Q: A leucine in one of the target's loops sits between two helices of the binder. What are these proteins? Here are the sequences.

Target: MSTVLAGIQLLPNLKEDHTGGMIDHSLQLVEKSGLRYEVGPLETVVEGDLDSVMSLIQSIQEDAIQTGADELLSHVKIHYRKDGVSFEDKK

Starting binder: SEERYRRIMARLERLFAEADELGDSLLDNMKRILRRQFAAAKAELDEIEASGASEAKKEYKRRDLLDEMEDSLDAFEYVIDMIRRRQ

Modelled complex:
């Protein structure tokens, strides 16, 4: 089973006071997924099989609206290779 | 490179000015988020430069982070263009 790396950046439309809470809740979803991840200043990168990564991305979208965002722009990059991609490949 | 960083920041300022002209609440929210994210990115660029890593490793990390910054500007510009068409 090949792993992918997905870079996820969220740009929600919600009041400034709630943006931090929504981002924290999204990070909790990432943590609960059990997938390896790294938090950067602009995006969070997750590593996992394609199905798990896509399910996580979907959950994050749904959660942002549930948390009160009127809209969400999600910027997602997926690096997919036949033999897999891991954090170790990105030194 | 330092020149690439300066170009990215100049583009960010231009896009912020364009967003201000439209007066849209989504763009205002995105500006606040991007301002915070780019400040954190600058801090990370400084940490990369100050690290003990090899110059090759520093260049890789800088390029990766600058790529992410440009991707964010592309996303912001997309939303600006979308909202402009609504007018």
């Amino acid at each position: 089973m090949s792993t992918v790396l997905a870079g996820i950046q969220l740009l929600p439309n919600l009041k400034e006071d709630h943006t931090g809470g929504m981002i924290d809740h999204s990070l909790q979803l990432v943590e609960k997924s059990g997938l390896r991840y790294e938090v950067g200043p602009l995006e969070t990168v997750v590593e996992g099989d394609l199905d798990s990564v896509m399910s996580l991305i979907q959950s994050i979208q749904e959660d942002a609206i549930q948390t009160g965002a009127d809209e969400l722009l999600s910027h997602v990059k997926i690096h997919y290779r036949k033999d897999g991609v891991s954090f170790e490949d990105k030194k | 490179s330092e020149e690439r960083y300066r170009r990215i920041m100049a583009r960010l300022e231009r896009l912020f000015a364009e967003a201000d002209e439209l007066g849209d609440s989504l763009l205002d929210n995105m500006k606040r988020i991007l301002r915070r994210q780019f400040a954190a990115a600058k801090a990370e660029l400084d940490e990369i430069e100050a690290s003990g890593a090899s110059e090759a490793k520093k260049e890789y990390k800088r390029r990766d982070l600058l790529d992410e910054m440009e991707d964010s500007l592309d996303a912001f510009e997309y939303v600006i263009d979308m909202i402009r068409r609504r007018q």

A: The target is a thiamine-binding protein domain-containing protein from Bacillaceae, and its partner is an 87-residue minibinder. That leucine is the target's Leu42. The binder's helix 2 also covers target Gln9, Leu11 through Glu16, and Pro41, while helix 3 reaches target Leu73, His75, Lys77 and Lys90. All structures and outcomes here come from computed predictions, with no affinities measured.

Q: Call the best design so far the parent sequence. What happens when the first round gives it Leu34Phe and Leu65Val?

A: The pair is expected to make little difference, so neither swap is kept. On helix 2, Leu34 only grazes target Gln9 and Leu11, whereas the larger phenylalanine rests against Leu11. On helix 3, shortening Leu65 to valine gives up packing on target Pro41. A gain and a loss may be cancelling.

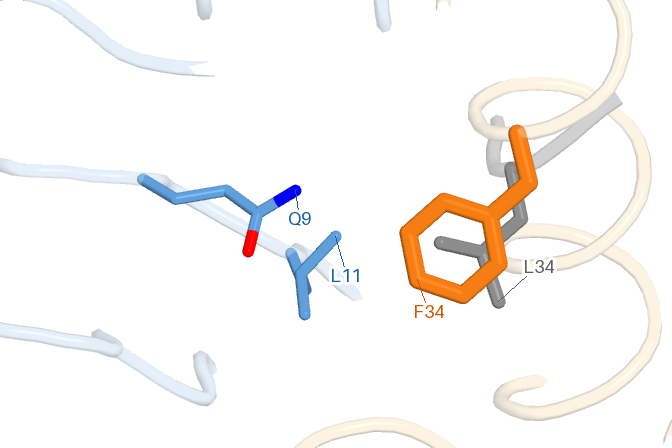
Leu34Phe is shown with the old side chain in gray, the new one in orange, and target Gln9 and Leu11 in blue. Throughout, dashed lines are the polar contacts of just the one model drawn; the discussion ignores those that don't recur across predictions.

Q: What about Asn29Ile with Asp64Glu?

A: They are expected to hurt. Asn29, on helix 2, hydrogen-bonds to target Asn13 and the backbone of Leu14, which isoleucine's hydrocarbon side chain cannot do. Binder Ile33 also loses its packing on target Pro12 and Thr19. On helix 3, Glu64 keeps aspartate's salt bridge to target Lys90, so position 29 is the likelier cause, though the pair doesn't isolate it.

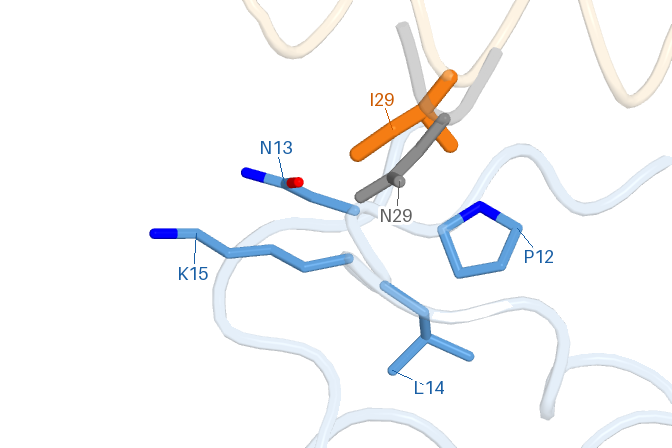
Asn29Ile is shown beside target Pro12, Asn13, Leu14 and Lys15.

Q: And Ala53Leu on its own?

A: No real change is expected. Position 53 lies in a binder loop, where neither side chain makes lasting contact with the target. The parent sequence stays as it is.

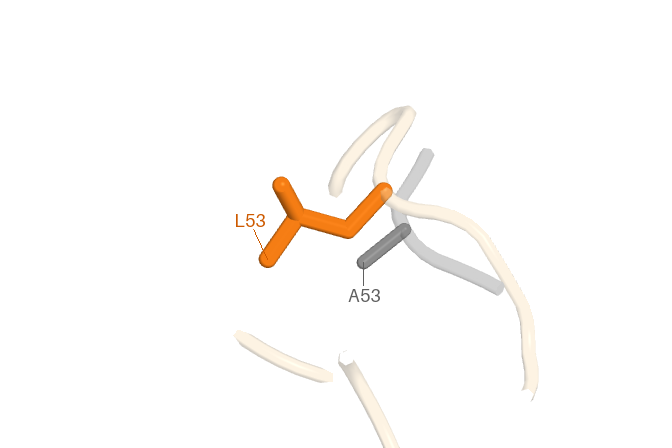
Ala53Leu is shown with no target residue close enough to draw.

Q: How do Leu34Trp and Ala41Ile fare?

A: This round is expected to hurt badly. The binder can no longer be placed reliably on the target, so there are no new contacts to interpret. In the parent sequence, Ala41 fits against target Pro41 and Leu42, and Leu34 lies near target Gln9 and Leu11. Both swaps add bulk to helix 2, and either could crowd the interface.

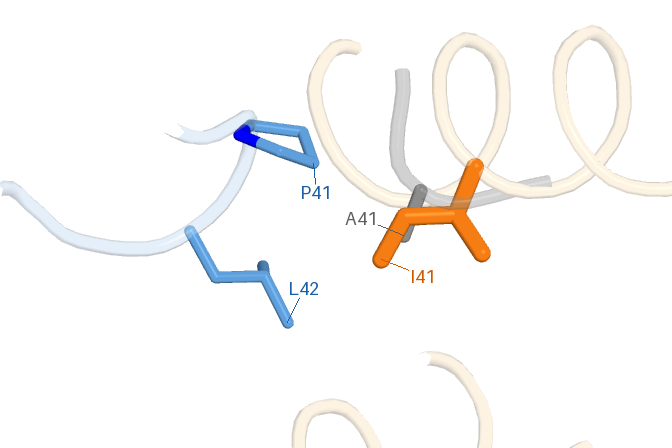
Ala41Ile is shown with target Pro41 and Leu42.

Q: What does Tyr78Arg do?

A: It is expected to be neutral and isn't kept. Neither residue at this helix 3 position holds a steady target contact. Farther away, binder Tyr60 loses its packing on target Lys90 and binder Asp64 its salt bridge there, which suggests those interactions count for little.

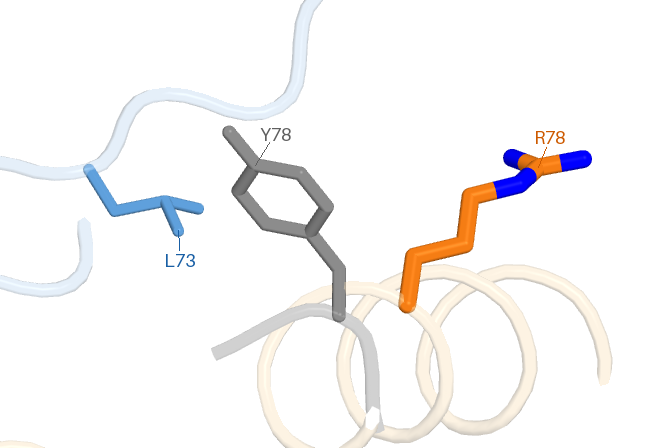
Tyr78Arg is shown near target Leu73.

Q: And Met30Ile?

A: That swap is expected to help, and it enters the parent sequence. Both side chains pack from helix 2 onto Leu11, in a target strand. Isoleucine is branched and less flexible, so it may make a steadier hydrophobic partner. Nearby, binder Arg32 gains a hydrogen bond to the backbone of target Leu14.

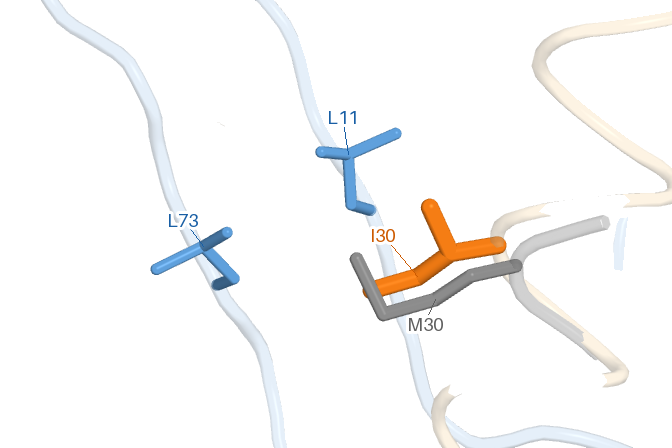
Met30Ile is shown with target Leu11 and Leu73.

Q: With Ile30 in place, what comes of Ala53Leu?

A: Again the expected effect is negligible. The loop position still has no settled contact with the target, and alanine stays.

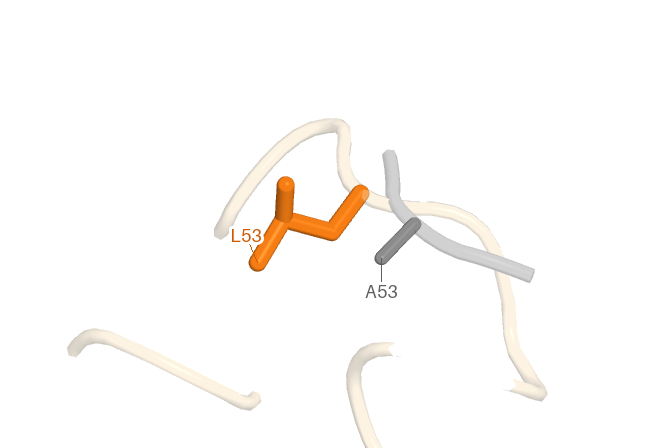
Ala53Leu appears with no target residue in drawing range.

Q: What about Tyr60Arg and Ala75Glu, both on helix 3?

A: Together they are expected to hurt. Tyr60 packs on target Lys90 and hydrogen-bonds to its backbone, while arginine merely brushes Lys90 and Lys91, perhaps repelled by their positive charge. Ala75 sits against target His75, but the longer, charged glutamate hardly engages it. Binder Arg32 also loses its new backbone bond. Either swap could be responsible.

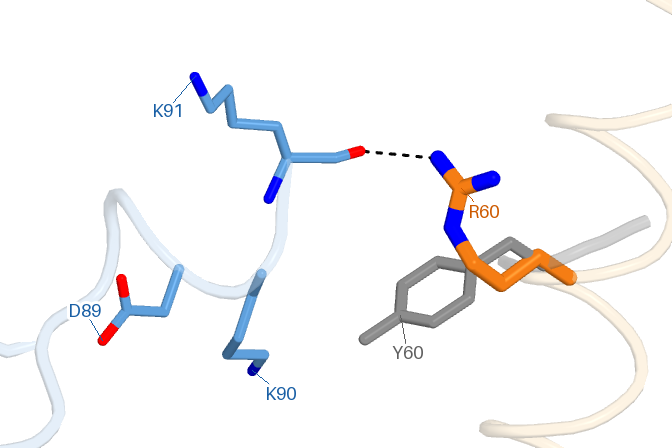
Tyr60Arg is shown beside target Asp89, Lys90 and Lys91.

Q: How does a round of Asn29Thr and Arg32His turn out?

A: It is expected to hurt as well. Threonine keeps the hydrogen bond to target Leu14's backbone but drops the one to Asn13. Arg32 bonds to that same backbone and forms a salt bridge with target Glu16, whereas the shorter, mostly uncharged histidine only skims Glu16. Both swaps thin the same polar network, which probably explains the cost.

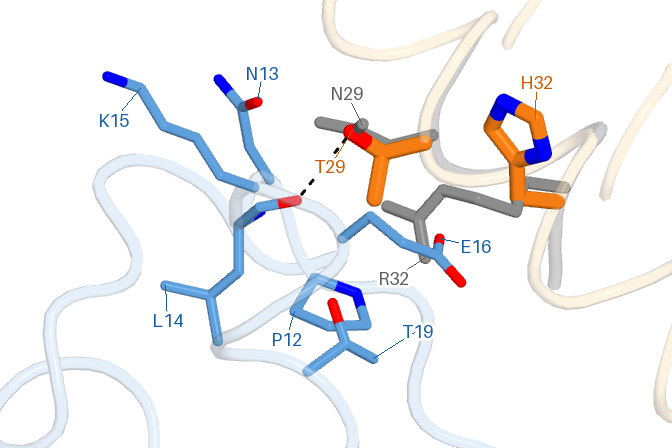
Asn29Thr and Arg32His are shown with target Pro12 through Glu16, and Thr19.

Q: What happens with Leu65Val alone?

A: By itself, it is expected to hurt. In this parent sequence, Leu65 lightly touches target Pro41 and Leu42. Valine grazes only Leu42, on which binder Glu68 now packs. Such small shifts don't explain the result well, though leucine's reach may matter. The first round's neutral outcome could reflect compensation by Phe34 or the different residue at position 30.

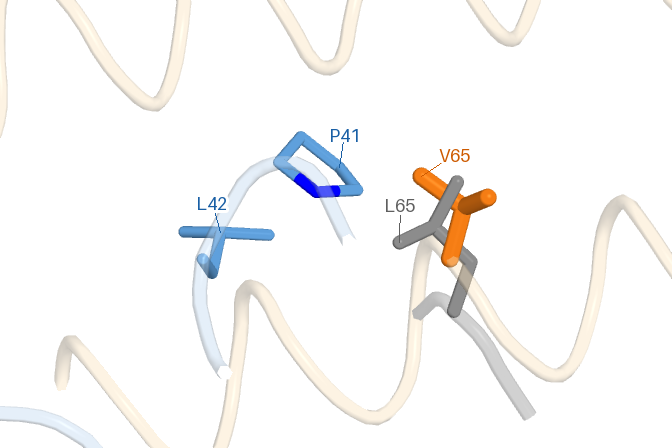
Leu65Val is shown near target Pro41 and Leu42.

Q: And Phe38His with Glu68Asp?

A: The combination is expected to hurt. On helix 2, histidine still meets target Leu42 but is a more polar partner than phenylalanine. On helix 3, aspartate adds packing on Leu42 and a salt bridge to target Lys77, yet remains near the like charge of target Glu43. Binder Ser72 loses its hydrogen bond to target Gln9. That loss or the added polarity may outweigh the gains.

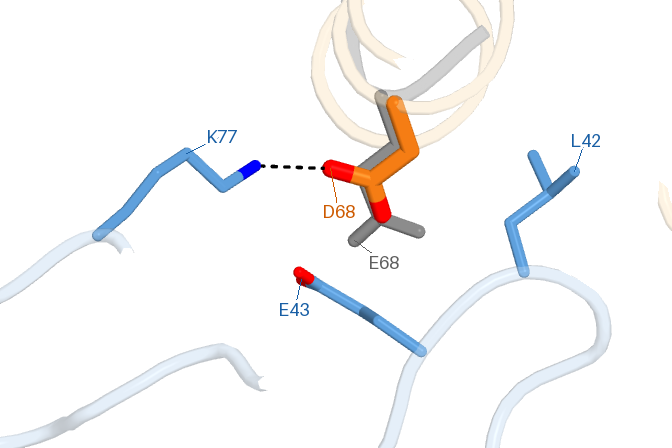
Glu68Asp is shown with target Leu42, Glu43 and Lys77.

Q: What comes of Asp28Arg together with Ala53Leu?

A: They are expected to help, and both join the parent sequence. Since Ala53Leu alone is neutral on the same background, Asp28Arg on helix 2 probably drives the gain. Neither position has a steady target contact before or after. Binder Ser25 gains a hydrogen bond to target Asn13 while binder Asn29 loses its bond to target Leu14, so contacts offer no clear explanation. A positive charge may simply suit a target that is acidic overall.

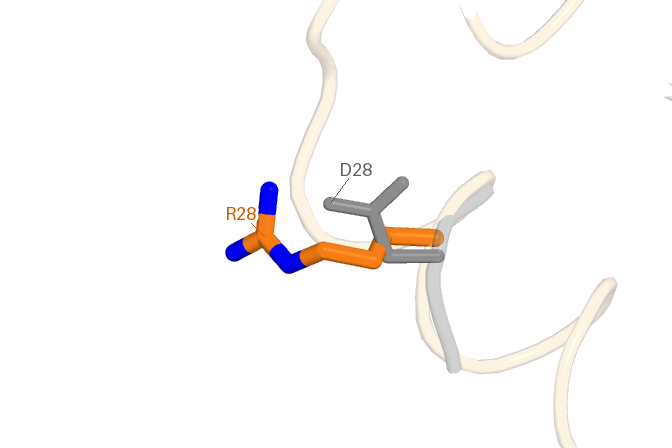
Asp28Arg is shown with no target residue near enough to include.

Q: How about Gln37Leu and Ser72Phe?

A: These are expected to hurt a great deal. Gln37 on helix 2 and Ser72 on helix 3 each hydrogen-bond to target Gln9, and neither replacement can. Phenylalanine presses on target Gln9, Leu11 and Leu42, while leucine makes only glancing contact and binder Ala41 comes off target Pro41. Covering a polar amide while removing its partners is a plausible cause.

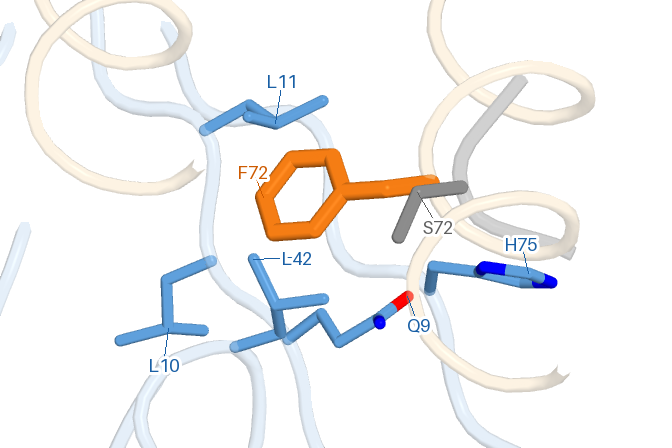
Ser72Phe is shown among target Gln9, Leu11, Leu42 and His75.

Q: What do Val79Ala and Ile83Val do?

A: They are expected to help, and both carry forward. Each trims a side chain on helix 3. Val79 packs on target Leu73, and as alanine withdraws from it, binder Tyr78 takes up that contact. Position 83 has no steady target contact either way. Less bulk may let the helix settle better, but neither swap can be credited separately.

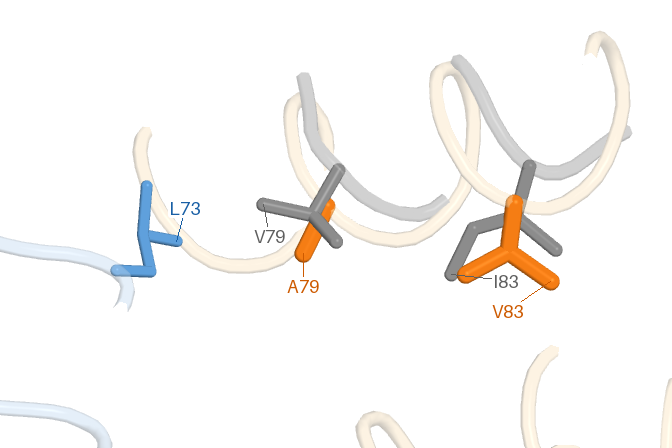
Val79Ala and Ile83Val are shown with target Leu73.

Q: And Leu26Ala with Leu65Gly?

A: Expect this pair to hurt severely. Leu26, on helix 2, spans target Asn13 and Glu71, while alanine reaches only Asn13. Glycine gives up Leu65's packing on target Pro41 and may loosen helix 3. Binder Ser25 and Arg32 also lose their respective hydrogen bonds to target Asn13 and Leu14, so both packing and polar contacts suffer.

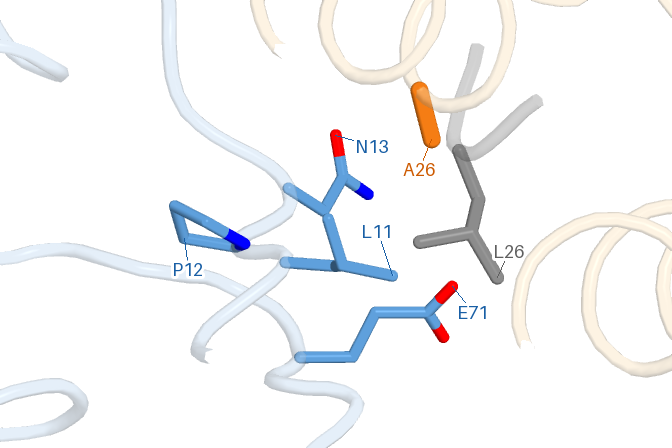
Leu26Ala is shown beside target Leu11, Pro12, Asn13 and Glu71.

Q: What is the prediction for Phe38Ile and Glu68Tyr?

A: The round is expected to hurt. Tyrosine removes the like-charge pairing with target Glu43 and spreads over target Gly7, Gln9, Leu42, Glu43 and Lys77. However, isoleucine scarcely reaches Leu42, where Phe38 packs, and binder Ala75 loses contact with target His75. The missing phenylalanine ring or the tyrosine's bulk could be the cause.

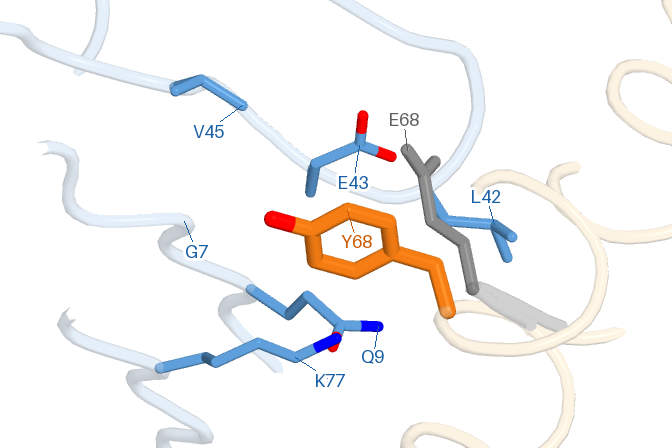
Glu68Tyr is shown with target Gly7, Gln9, Leu42, Glu43, Val45 and Lys77.

Q: What about Asp71His?

A: It is expected to leave things about level, so aspartate stays. This helix 3 position trades a salt bridge with target Lys77 for packing on target His75 and Lys77, plus a backbone hydrogen bond to His75. The two arrangements seem comparable in value.

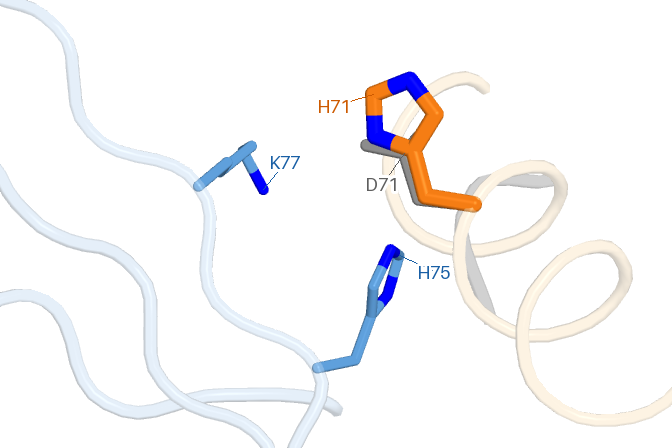
Asp71His is shown next to target His75 and Lys77.

Q: How do Leu26Phe and Ser72Ala compare with the parent sequence?

A: They are expected to hurt. Phenylalanine keeps leucine's contacts with target Asn13 and Glu71, but alanine lacks the hydroxyl that bonds to target Gln9. Binder Gln37 loses its own bond to Gln9, and binder Ser25 and Arg36 lose their links to target Asn13 and Glu16. The polar losses probably matter, though either swap could contribute to them.

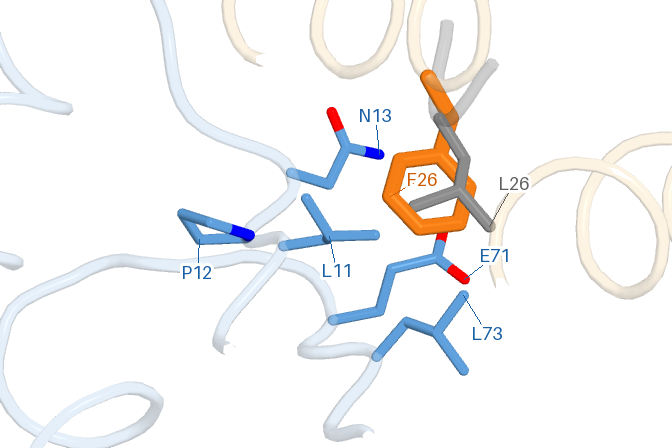
Leu26Phe is shown with target Leu11, Pro12, Asn13, Glu71 and Leu73.

Q: And Asn29Leu?

A: This single swap is expected to hurt greatly. In the current parent sequence, Asn29 hydrogen-bonds to both target Asn13 and the Leu14 backbone. Leucine is similar in size and touches both residues, but bonds to neither. Binder Ser25 also loses its bond to target Asn13, and binder Arg32 its bonds to target Leu14 and Thr19. The asparagine's amide appears to organize the surrounding network.

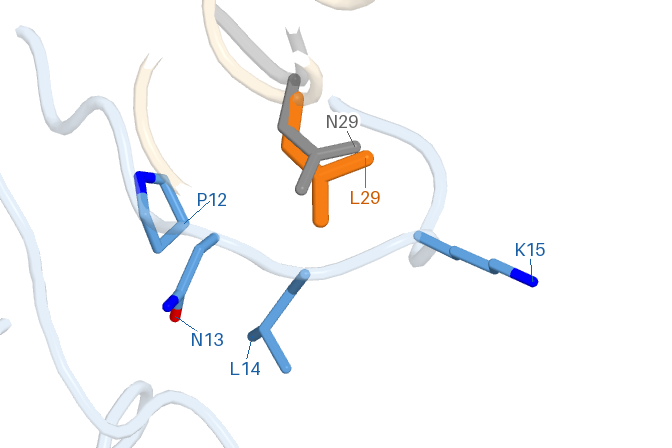
Asn29Leu is shown beside target Pro12, Asn13, Leu14 and Lys15.

Q: Which design comes out best overall?

A: The one carrying Asp28Arg, Met30Ile, Ala53Leu, Val79Ala and Ile83Val. It is predicted to be far better than the start, and its interface is modelled with confidence.

Its sequence is: SEERYRRIMARLERLFAEADELGDSLLRNIKRILRRQFAAAKAELDEIEASGLSEAKKEYKRRDLLDEMEDSLDAFEYAIDMVRRRQ

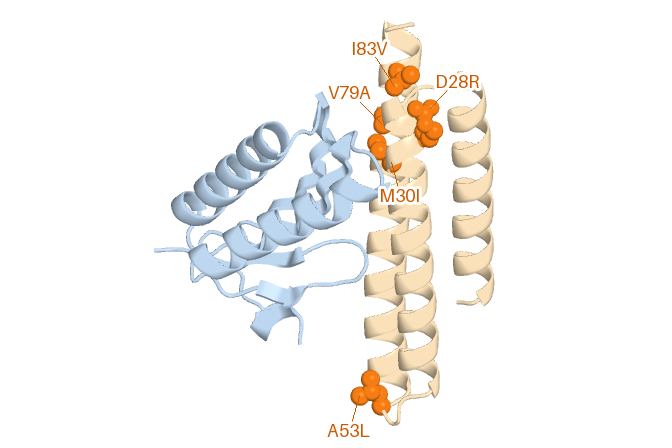
The whole final complex is shown with the target in pale blue, the binder in pale orange, and side chains that differ from the start as orange spheres.

Q: So what does this target want from a binder?

A: The predictions favor precise polar contacts beside snug hydrophobic packing. The clearest case is binder Asn29, which meets target Asn13 and Leu14 with support from binder Ser25 and Arg32. Binder Gln37 and Ser72 appear well suited as hydrogen-bond partners for target Gln9, although that evidence comes from paired swaps.

For packing, the predictions favor binder Ile30 on target Leu11, and keeping binder Phe38, a small Ala41 and a full-length Leu65 around target Pro41 and Leu42. The best design also retains Leu26, Tyr60 and Ala75, and has smaller residues at 79 and 83, with its Tyr78 against target Leu73. Arginine seems preferable to aspartate at binder position 28, even without direct contact, while positions 53 and 71 tolerate the alternatives tried.

The predictions argue against a hydrophobic residue at binder position 29, against stripping target Gln9 of its partners, and against enlarging binder positions 34 and 41 together. Added packing is not expected to make up for those lost hydrogen bonds.